The starting design is a 65-residue minibinder that rests two helices and both terminal loops against the bacterial enzyme 3-hydroxyanthranilate 3,4-dioxygenase. All structures and binding effects here are computed, with nothing measured experimentally.

Target: MLKPLDFQKWIEEHRHLLKPPVGNAQIWQDTDFIVTVVGGPNRRTDYHDDPYEEFFYQMKGDAFLNVMENGKPGRFDLKEGAIFLMPPHVRHSPQRPEAGSVCLVIERTRPEGVKDGFEWYCQKCHSLLHRVEVQLRSIVKDLPPLFEQFYASKALRTCAECGAVHPGKE

Starting binder: QEIYTRAELERAAREILRQVRRDRRRRRGQTSRRARDLNKNYEQVEEYLERYLANGARNYGDYRF

A model of the two together, with the target as the first chain:
């Protein structure tokens, strides 16, 4: 049985991971809850389709979640002290502009056969550019090839509806 | 606008990688659940940083560990 952690001490001991180029640290492994502390700064262009809920507690500094619903962009601010529950399948893209910010993120381990989606949208007209689905087993092995494929392909980044070219990573 | 040079990011990555590798060596032989969880997290960070450096220090922050 694991003993209770001193959470603030754990954060201090892992602060070197809570900034570029790493950005986050997971507390426990092989658990039903995936409990991660996420720092900043970080910007991203992908939208995540998690088959389950995600819980956010913005403990220090501000962040926000870009969302895409029915072709309409939206935004939820995560001001310091806020908690938020993201419903399943809402396409969300966390933006963390502040160095030194701290967010607790809790999600579920995915059972076999339950896949996550990652999507990119045209920044001009908001049409879907690309979607990939993946059984997440190893984030460091499973995601980089998929993200790099999108970033490297002007064809995938070019909007079929309006012709705008997505910048890729940035 | 957040600006980090590639040289700064590469240097940070190499420093973190050295620290992670040293910490994992120090914990070699520890059998507690906490030591195992720390090692698994650090193993993922090590693998990520090796790929990140091989890729020219690009595209950080896309992955959760």
């Amino acid at each position: 049985m694991l003993k209770p952690l001193d959470f603030q001490k754990w954060i201090e001991e892992h602060r070197h991971l809570l900034k570029p180029p790493v950005g986050n640290a997971q507390i426990w492994q092989d658990t039903d809850f995936i409990v991660t502390v996420v720092g900043g700064p970080n910007r991203r262009t992908d939208y995540h389709d998690d088959p389950y809920e995600e819980f956010f507690y913005q403990m220090k500094g501000d962040a926000f979640l870009n969302v895409m619903e029915n072709g309409k962009p939206g935004r939820f601010d995560l001001k310091e002290g806020a908690i938020f529950l993201m419903p399943p399948h809402v396409r969300h893209s966390p933006q963390r502009p502040e160095a030194g910010s701290v967010c607790l993120v809790i999600e579920r381990t995915r059972p076999e056969g339950v896949k996550d989606g990652f999507e990119w949208y045209c920044q001009k007209c908001h049409s879907l550019l690309h979607r990939v689905e993946v059984q997440l087993r190893s984030i460091v092995k499973d995601l980089p090839p998929l993200f790099e494929q999108f970033y490297a392909s002007k064809a995938l980044r070019t909007c079929a509806e309006c012709g705008a070219v997505h910048p890729g990573k940035e | 606008q957040e600006i980090y040079t590639r040289a700064e990011l590469e240097r940070a990555a190499r420093e973190i990688l050295r620290q992670v590798r040293r910490d994992r060596r120090r914990r070699r032989g520890q059998t507690s659940r906490r030591a195992r969880d720390l090692n698994k997290n650090y193993e993922q960070v090590e693998e990520y940083l090796e790929r990140y450096l091989a890729n020219g220090a690009r595209n950080y922050g896309d992955y959760r560990f």

The binder's first helix lies against target P20 and V22. Its second runs from target W28, Q29 and D30 toward V140 and E148, and its tail reaches target Y151 and K169. Each variant is compared with the parent, the best design so far, and its mutations carry forward only if it replaces that parent.

## Variant 1: Positions 61 and 62

G to D at position 61 and D to F at position 62 leave predicted affinity about the same. Binder D61 takes over the old aspartate's contacts with target F147, Y151 and K169, while F62 settles against target V22, N24 and V140. That handover may explain the tie.

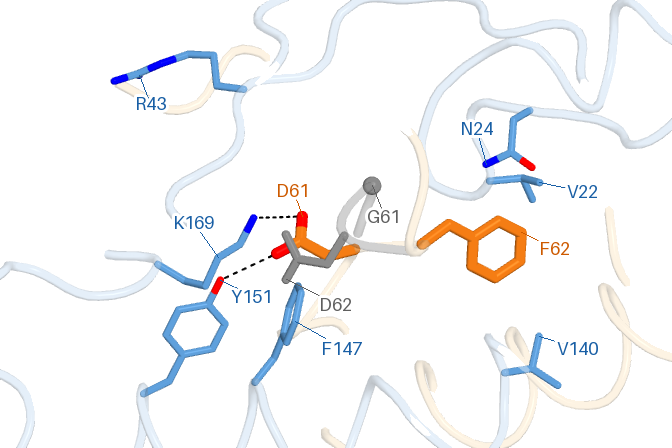
Positions 61 (G to D) and 62 (D to F) near target V22, Y151 and K169, with old side chains gray, new ones orange and target residues blue. These views use one predicted model apiece and draw its polar contacts as dashes; the discussion ignores those that don't recur across predictions.

## Variant 2: Positions 34 and 40

With R to I at position 34 and K to Y at position 40, predicted affinity decreases sharply. In the parent, R34 only grazes the target, while K40 forms a salt bridge with target D30. Losing that charge pair may matter, but the variant cannot be placed reliably enough to tell.

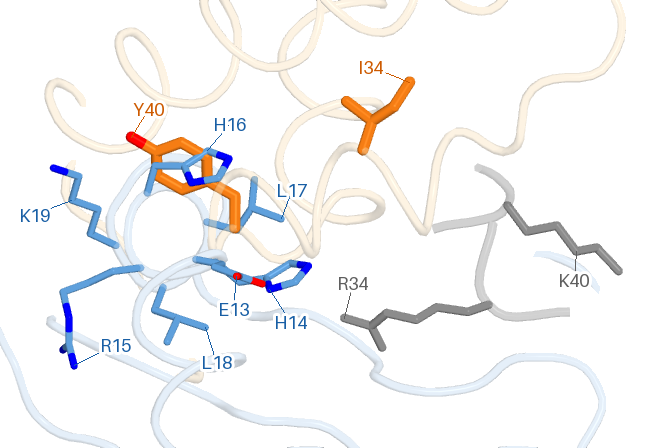
Positions 34 (R to I) and 40 (K to Y), overlaid on the parent's pose, with target E13 through K19.

## Variant 3: Positions 12, 36 and 37

A to I at position 12, R to E at position 36 and D to P at position 37 are predicted to weaken binding. Binder I12 meets target P21, but position 36 loses its salt bridge to target D30, and position 37 leaves target W28 and Q29. Charge repulsion and proline's disruption of the helix are both plausible causes.

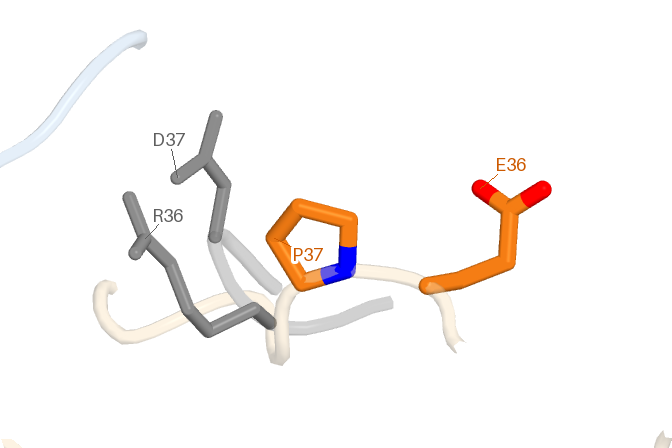
Positions 36 (R to E) and 37 (D to P), with the parent overlaid on the new pose.

## Variant 4: Positions 38 and 40

L to F at position 38 and K to L at position 40 are expected to hurt. The binder gives up packing against target H14 and its salt bridges to target D30. Leucine cannot pair with an acid, which may account for part of the cost.

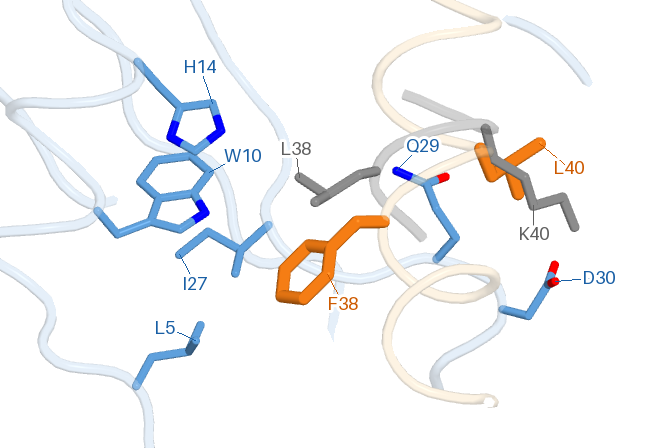
Positions 38 (L to F) and 40 (K to L), with target H14, Q29 and D30.

## Variant 5: Positions 34, 64 and 65

Predicted binding holds steady with R to K at position 34, R to W at position 64 and F to P at position 65. Position 34 stays peripheral. The tail trades a salt bridge to target E107 for packing against target I139, V38 and V105, apparently an even exchange.

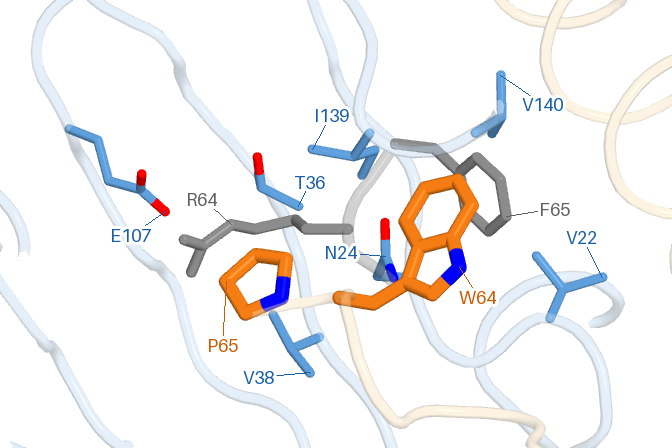
Positions 64 (R to W) and 65 (F to P), with target V38, E107 and I139.

## Variant 6: Positions 51, 59 and 62

R to Y at position 51, N to G at position 59 and D to Y at position 62 tie with the parent by the score. Salt bridges to target E148 and K169 disappear, perhaps offset by binder Y62 lying against target V22 and V140.

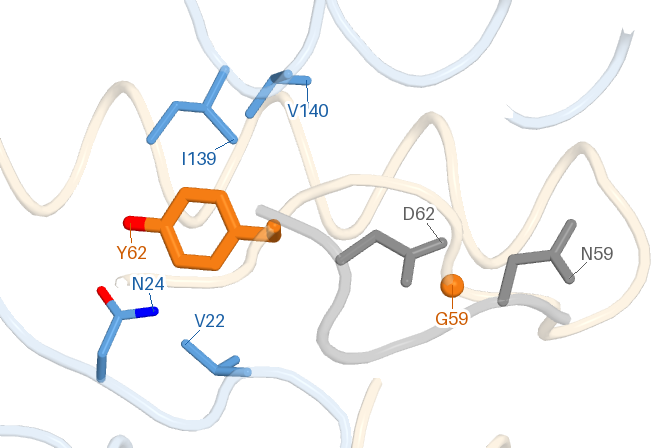
Positions 59 (N to G) and 62 (D to Y) near target V22 and V140, with the parent overlaid on the new pose.

## Variant 7: Positions 2, 55 and 63

E to D at position 2, N to R at position 55 and Y to L at position 63 are predicted to strengthen binding. Binder D2 now touches target P41, and R55 turns a hydrogen bond with target E148 into a salt bridge. Binder L63 packs against target I139 and V140, its backbone hydrogen bonding to target R44. Any could contribute, and all three enter the new parent.

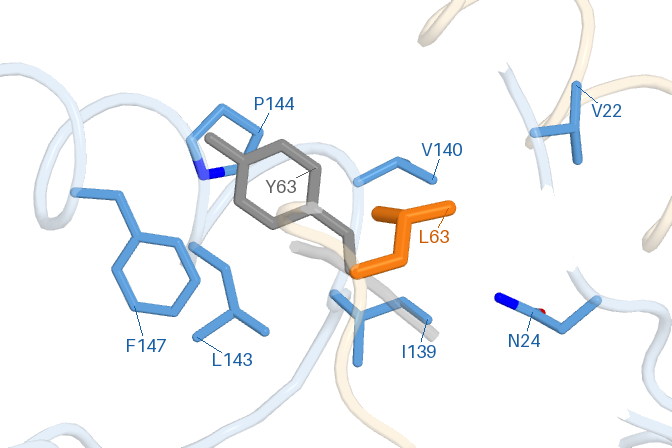
Y to L at position 63, with target I139, V140 and L143.

## Variant 8: Positions 34, 47 and 51

The combination of R to K at position 34, E to Q at position 47 and R to K at position 51 is inferior by the score. Though chemically conservative, these mutations cost the binder packing against target L5 and K141. Removing an acid beside that lysine may be unfavorable.

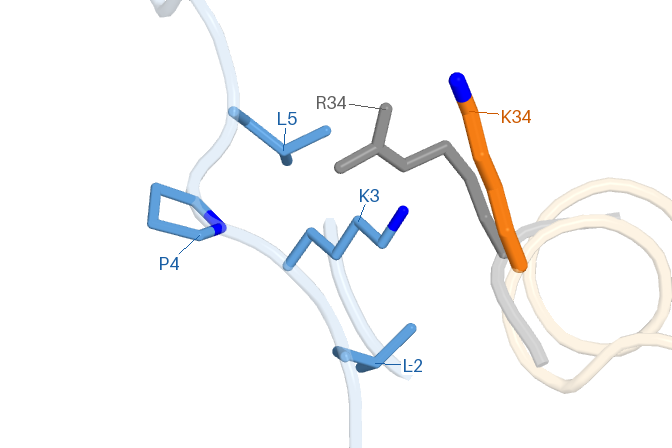
R to K at position 34, with target L2 and L5.

## Variant 9: Positions 37, 44 and 48

D to N at position 37, Q to V at position 44 and Y to V at position 48 are predicted to diminish binding greatly. Binder N37 stays against target W28, and both valines still touch target V140. Valine, however, cannot reproduce the tyrosine's hydrogen bond to the backbone of target P21, one possible cause.

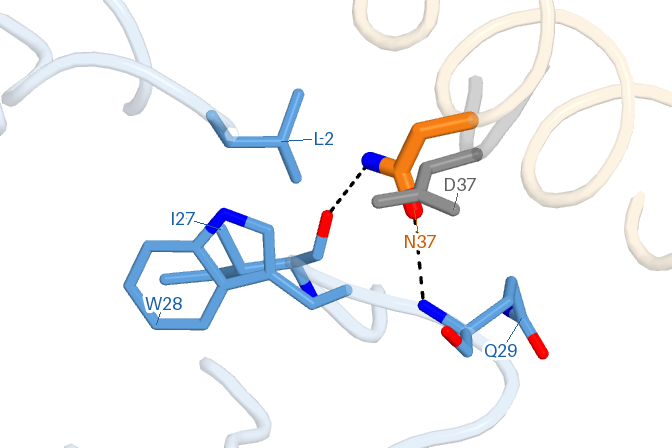
D to N at position 37, with target I27, W28 and Q29.

## Variant 10: Positions 3 and 42

With I to F at position 3 and Y to D at position 42, predicted affinity increases. The isoleucine had no stable contact, whereas the broad phenylalanine ring lies against target P41, N42, R43 and P97. This probably outweighs the packing that position 42 loses at target H14 and L17, though neither mutation is tested alone. Both carry forward.

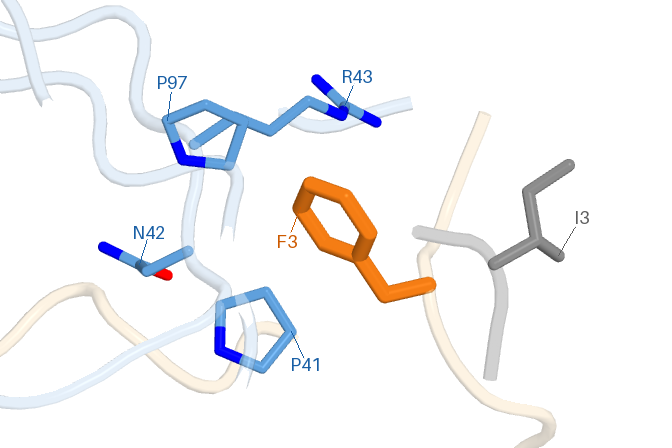
I to F at position 3, with target P41, N42, R43 and P97.

## Variant 11: Positions 61 and 62

G to T at position 61 and D to F at position 62 make little difference to predicted binding. Binder T61 meets target F147, and F62 nestles around target V22 and P41. The extensive packing may only repay the aspartate's lost bonds to target Y151 and K169.

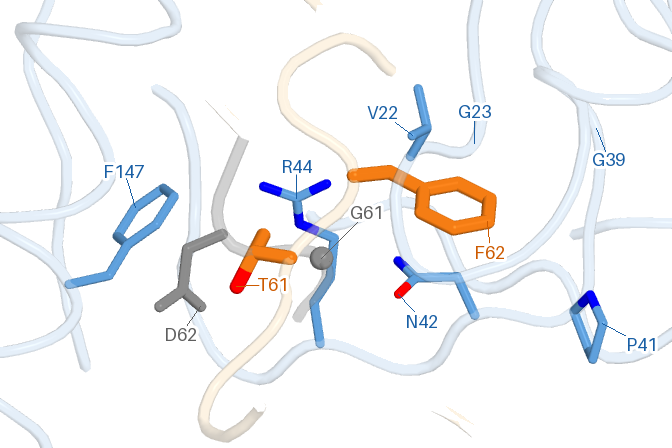
Positions 61 (G to T) and 62 (D to F) near target V22, P41 and F147, with the parent overlaid on the new pose.

## Variant 12: Positions 59 and 61

N to Y at position 59 and G to T at position 61 are expected to be neutral. Hydrogen bonds to target E148 and N42 give way to packing along the target helix bearing F147 and Y151, seemingly of similar value.

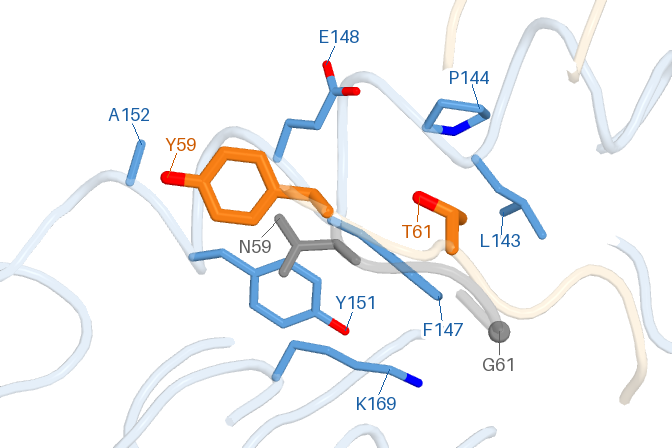
Positions 59 (N to Y) and 61 (G to T), with target F147, E148 and Y151.

## Variant 13: Positions 45 and 64

V to L at position 45 and R to K at position 64 are predicted to weaken binding. Binder K64 gains a salt bridge to target E107, and L45 keeps the valine's partners, target L17 and V22. Yet binder A13 and I16 lose target P21 and V22, so the larger leucine may be nudging the first helix away.

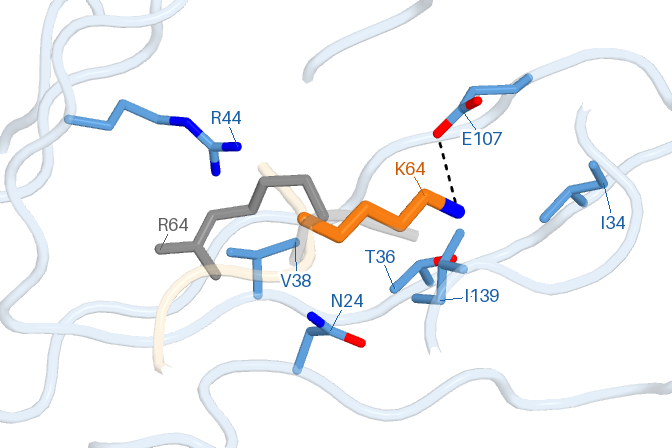
R to K at position 64, with target E107 and I139.

## Variant 14: Positions 55 and 62

After R to N at position 55 and D to Y at position 62, predicted affinity is essentially unchanged. Either residue at 55 only brushes target E148. Position 62 again swaps polar bonds for hydrophobic contacts, here with target V22, I139 and V140.

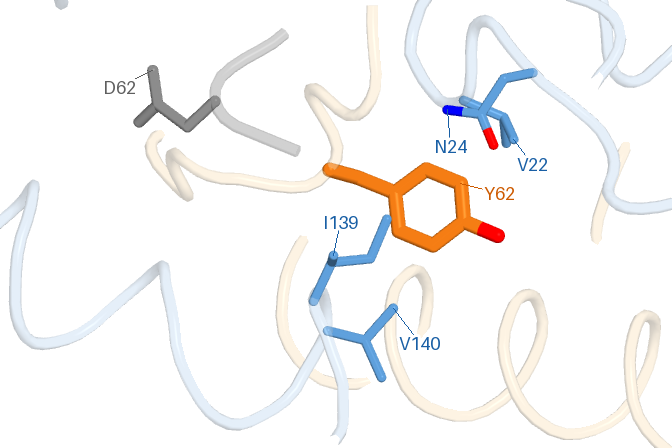
D to Y at position 62 near target V22, I139 and V140, with the parent overlaid on the new pose.

## Variant 15: Positions 2, 37 and 41

D to F at position 2, D to E at position 37 and N to D at position 41 are expected to hurt badly. These positions respectively lose a salt bridge to target R43, packing against target W28 and a hydrogen bond to the backbone of target Q26. Binder F3 also sheds most of its packing, so the blame may be shared.

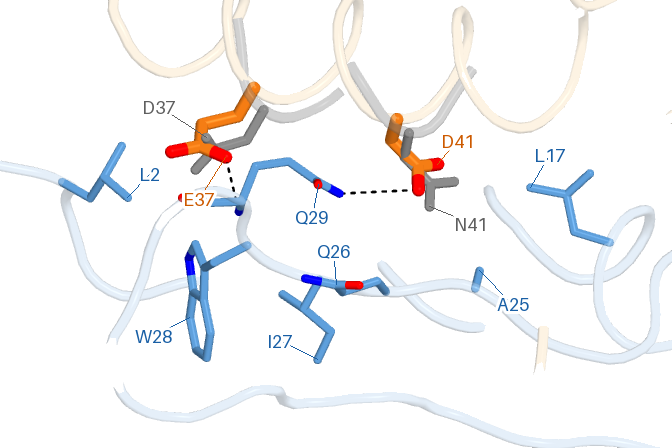
Positions 37 (D to E) and 41 (N to D), with target Q26, W28 and Q29.

## Variant 16: Positions 20 and 64

V to I at position 20 and R to Y at position 64 are level with the parent by the score. Position 20 remains marginal. Binder Y64 finds target R44, F118 and L143, but lost packing elsewhere, at target R43 and P21, may cancel any gain.

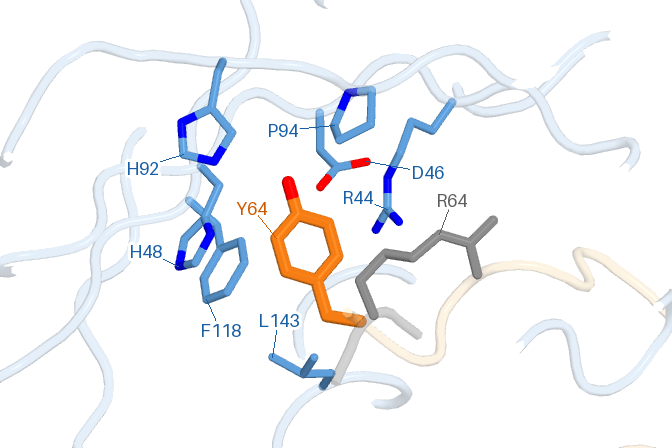
R to Y at position 64, with target R44, F118 and L143.

## Variant 17: Positions 47 and 52

With E to S at position 47 and Y to H at position 52, predicted affinity decreases. The old side chains rested against target K141 and P21, respectively. Neither replacement holds a contact, suggesting that they are too short.

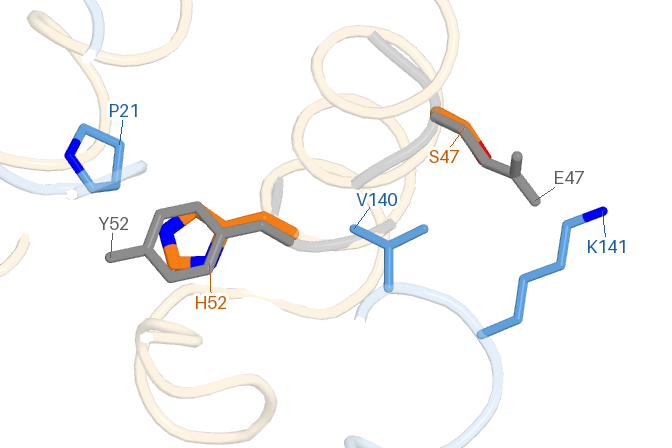
Positions 47 (E to S) and 52 (Y to H), with target P21 and K141.

## Variant 18: Positions 1, 33 and 64

Q to D at position 1, R to L at position 33 and R to Y at position 64 leave predicted binding much as it was. Hydrogen bonds to target R43 and Q29 go, while binder Y64 now lies against target N24, V38 and N42. Its different placement from variant 16 suggests an adaptable tail.

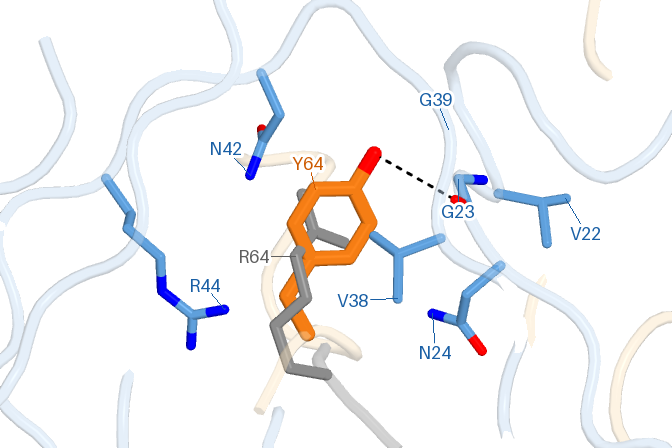
R to Y at position 64, with target N24, V38 and N42.

## Variant 19: Positions 2, 41 and 49

D to A at position 2, N to R at position 41 and L to A at position 49 are predicted to diminish binding severely. The small alanines forfeit the salt bridge to target R43 and packing against target V22. Binder R41 leaves the backbone of target Q26 for target H14 and L17, apparently poor compensation.

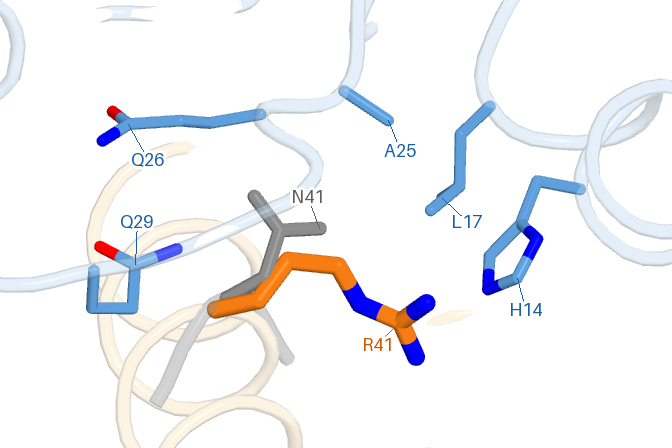
N to R at position 41, with target H14, L17 and Q26.

## What the target wants

The best design is variant 10, far superior to the start by the score and with a confidently predicted interface. It carries D2, F3, D42, R55 and L63.

Final binder: QDFYTRAELERAAREILRQVRRDRRRRRGQTSRRARDLNKNDEQVEEYLERYLARGARNYGDLRF

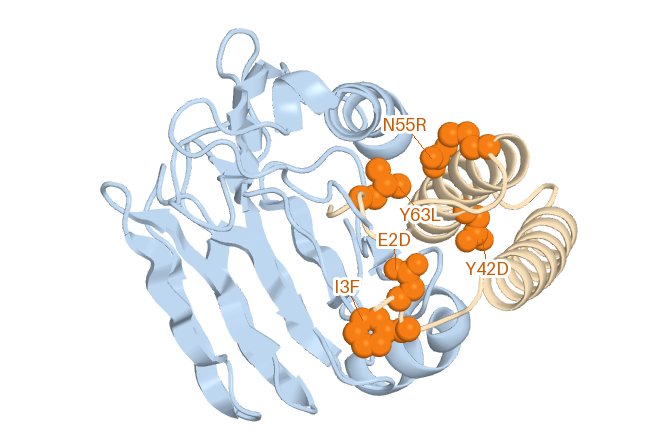
The final complex, with the target pale blue, the binder pale orange and side chains that differ from the start as orange spheres.

Because mutations come in groups, individual preferences are inferred. Near the binder's N terminus, the predictions favor an aspartate at 2 beside target R43 and an aromatic ring at 3 against target P41 and P97. Over target P21 and V22, they favor the binder's closely fitted hydrophobic I16, V45 and L49, together with Y48 and Y52.

Along target Q26 through D30, the preference is polar: binder D37 and N41 for hydrogen bonds to the target backbone, and K40 for a salt bridge. Binder E47 appears to suit target K141, and L63 the hydrophobic patch at target I139 and V140.

Tail positions 59, 62 and 64 accept aromatic rings without a clear predicted gain. The second helix looks less forgiving, and there the predictions favor avoiding proline, hydrophobic replacements for K40, and shorter side chains at 47, 48, 49 and 52.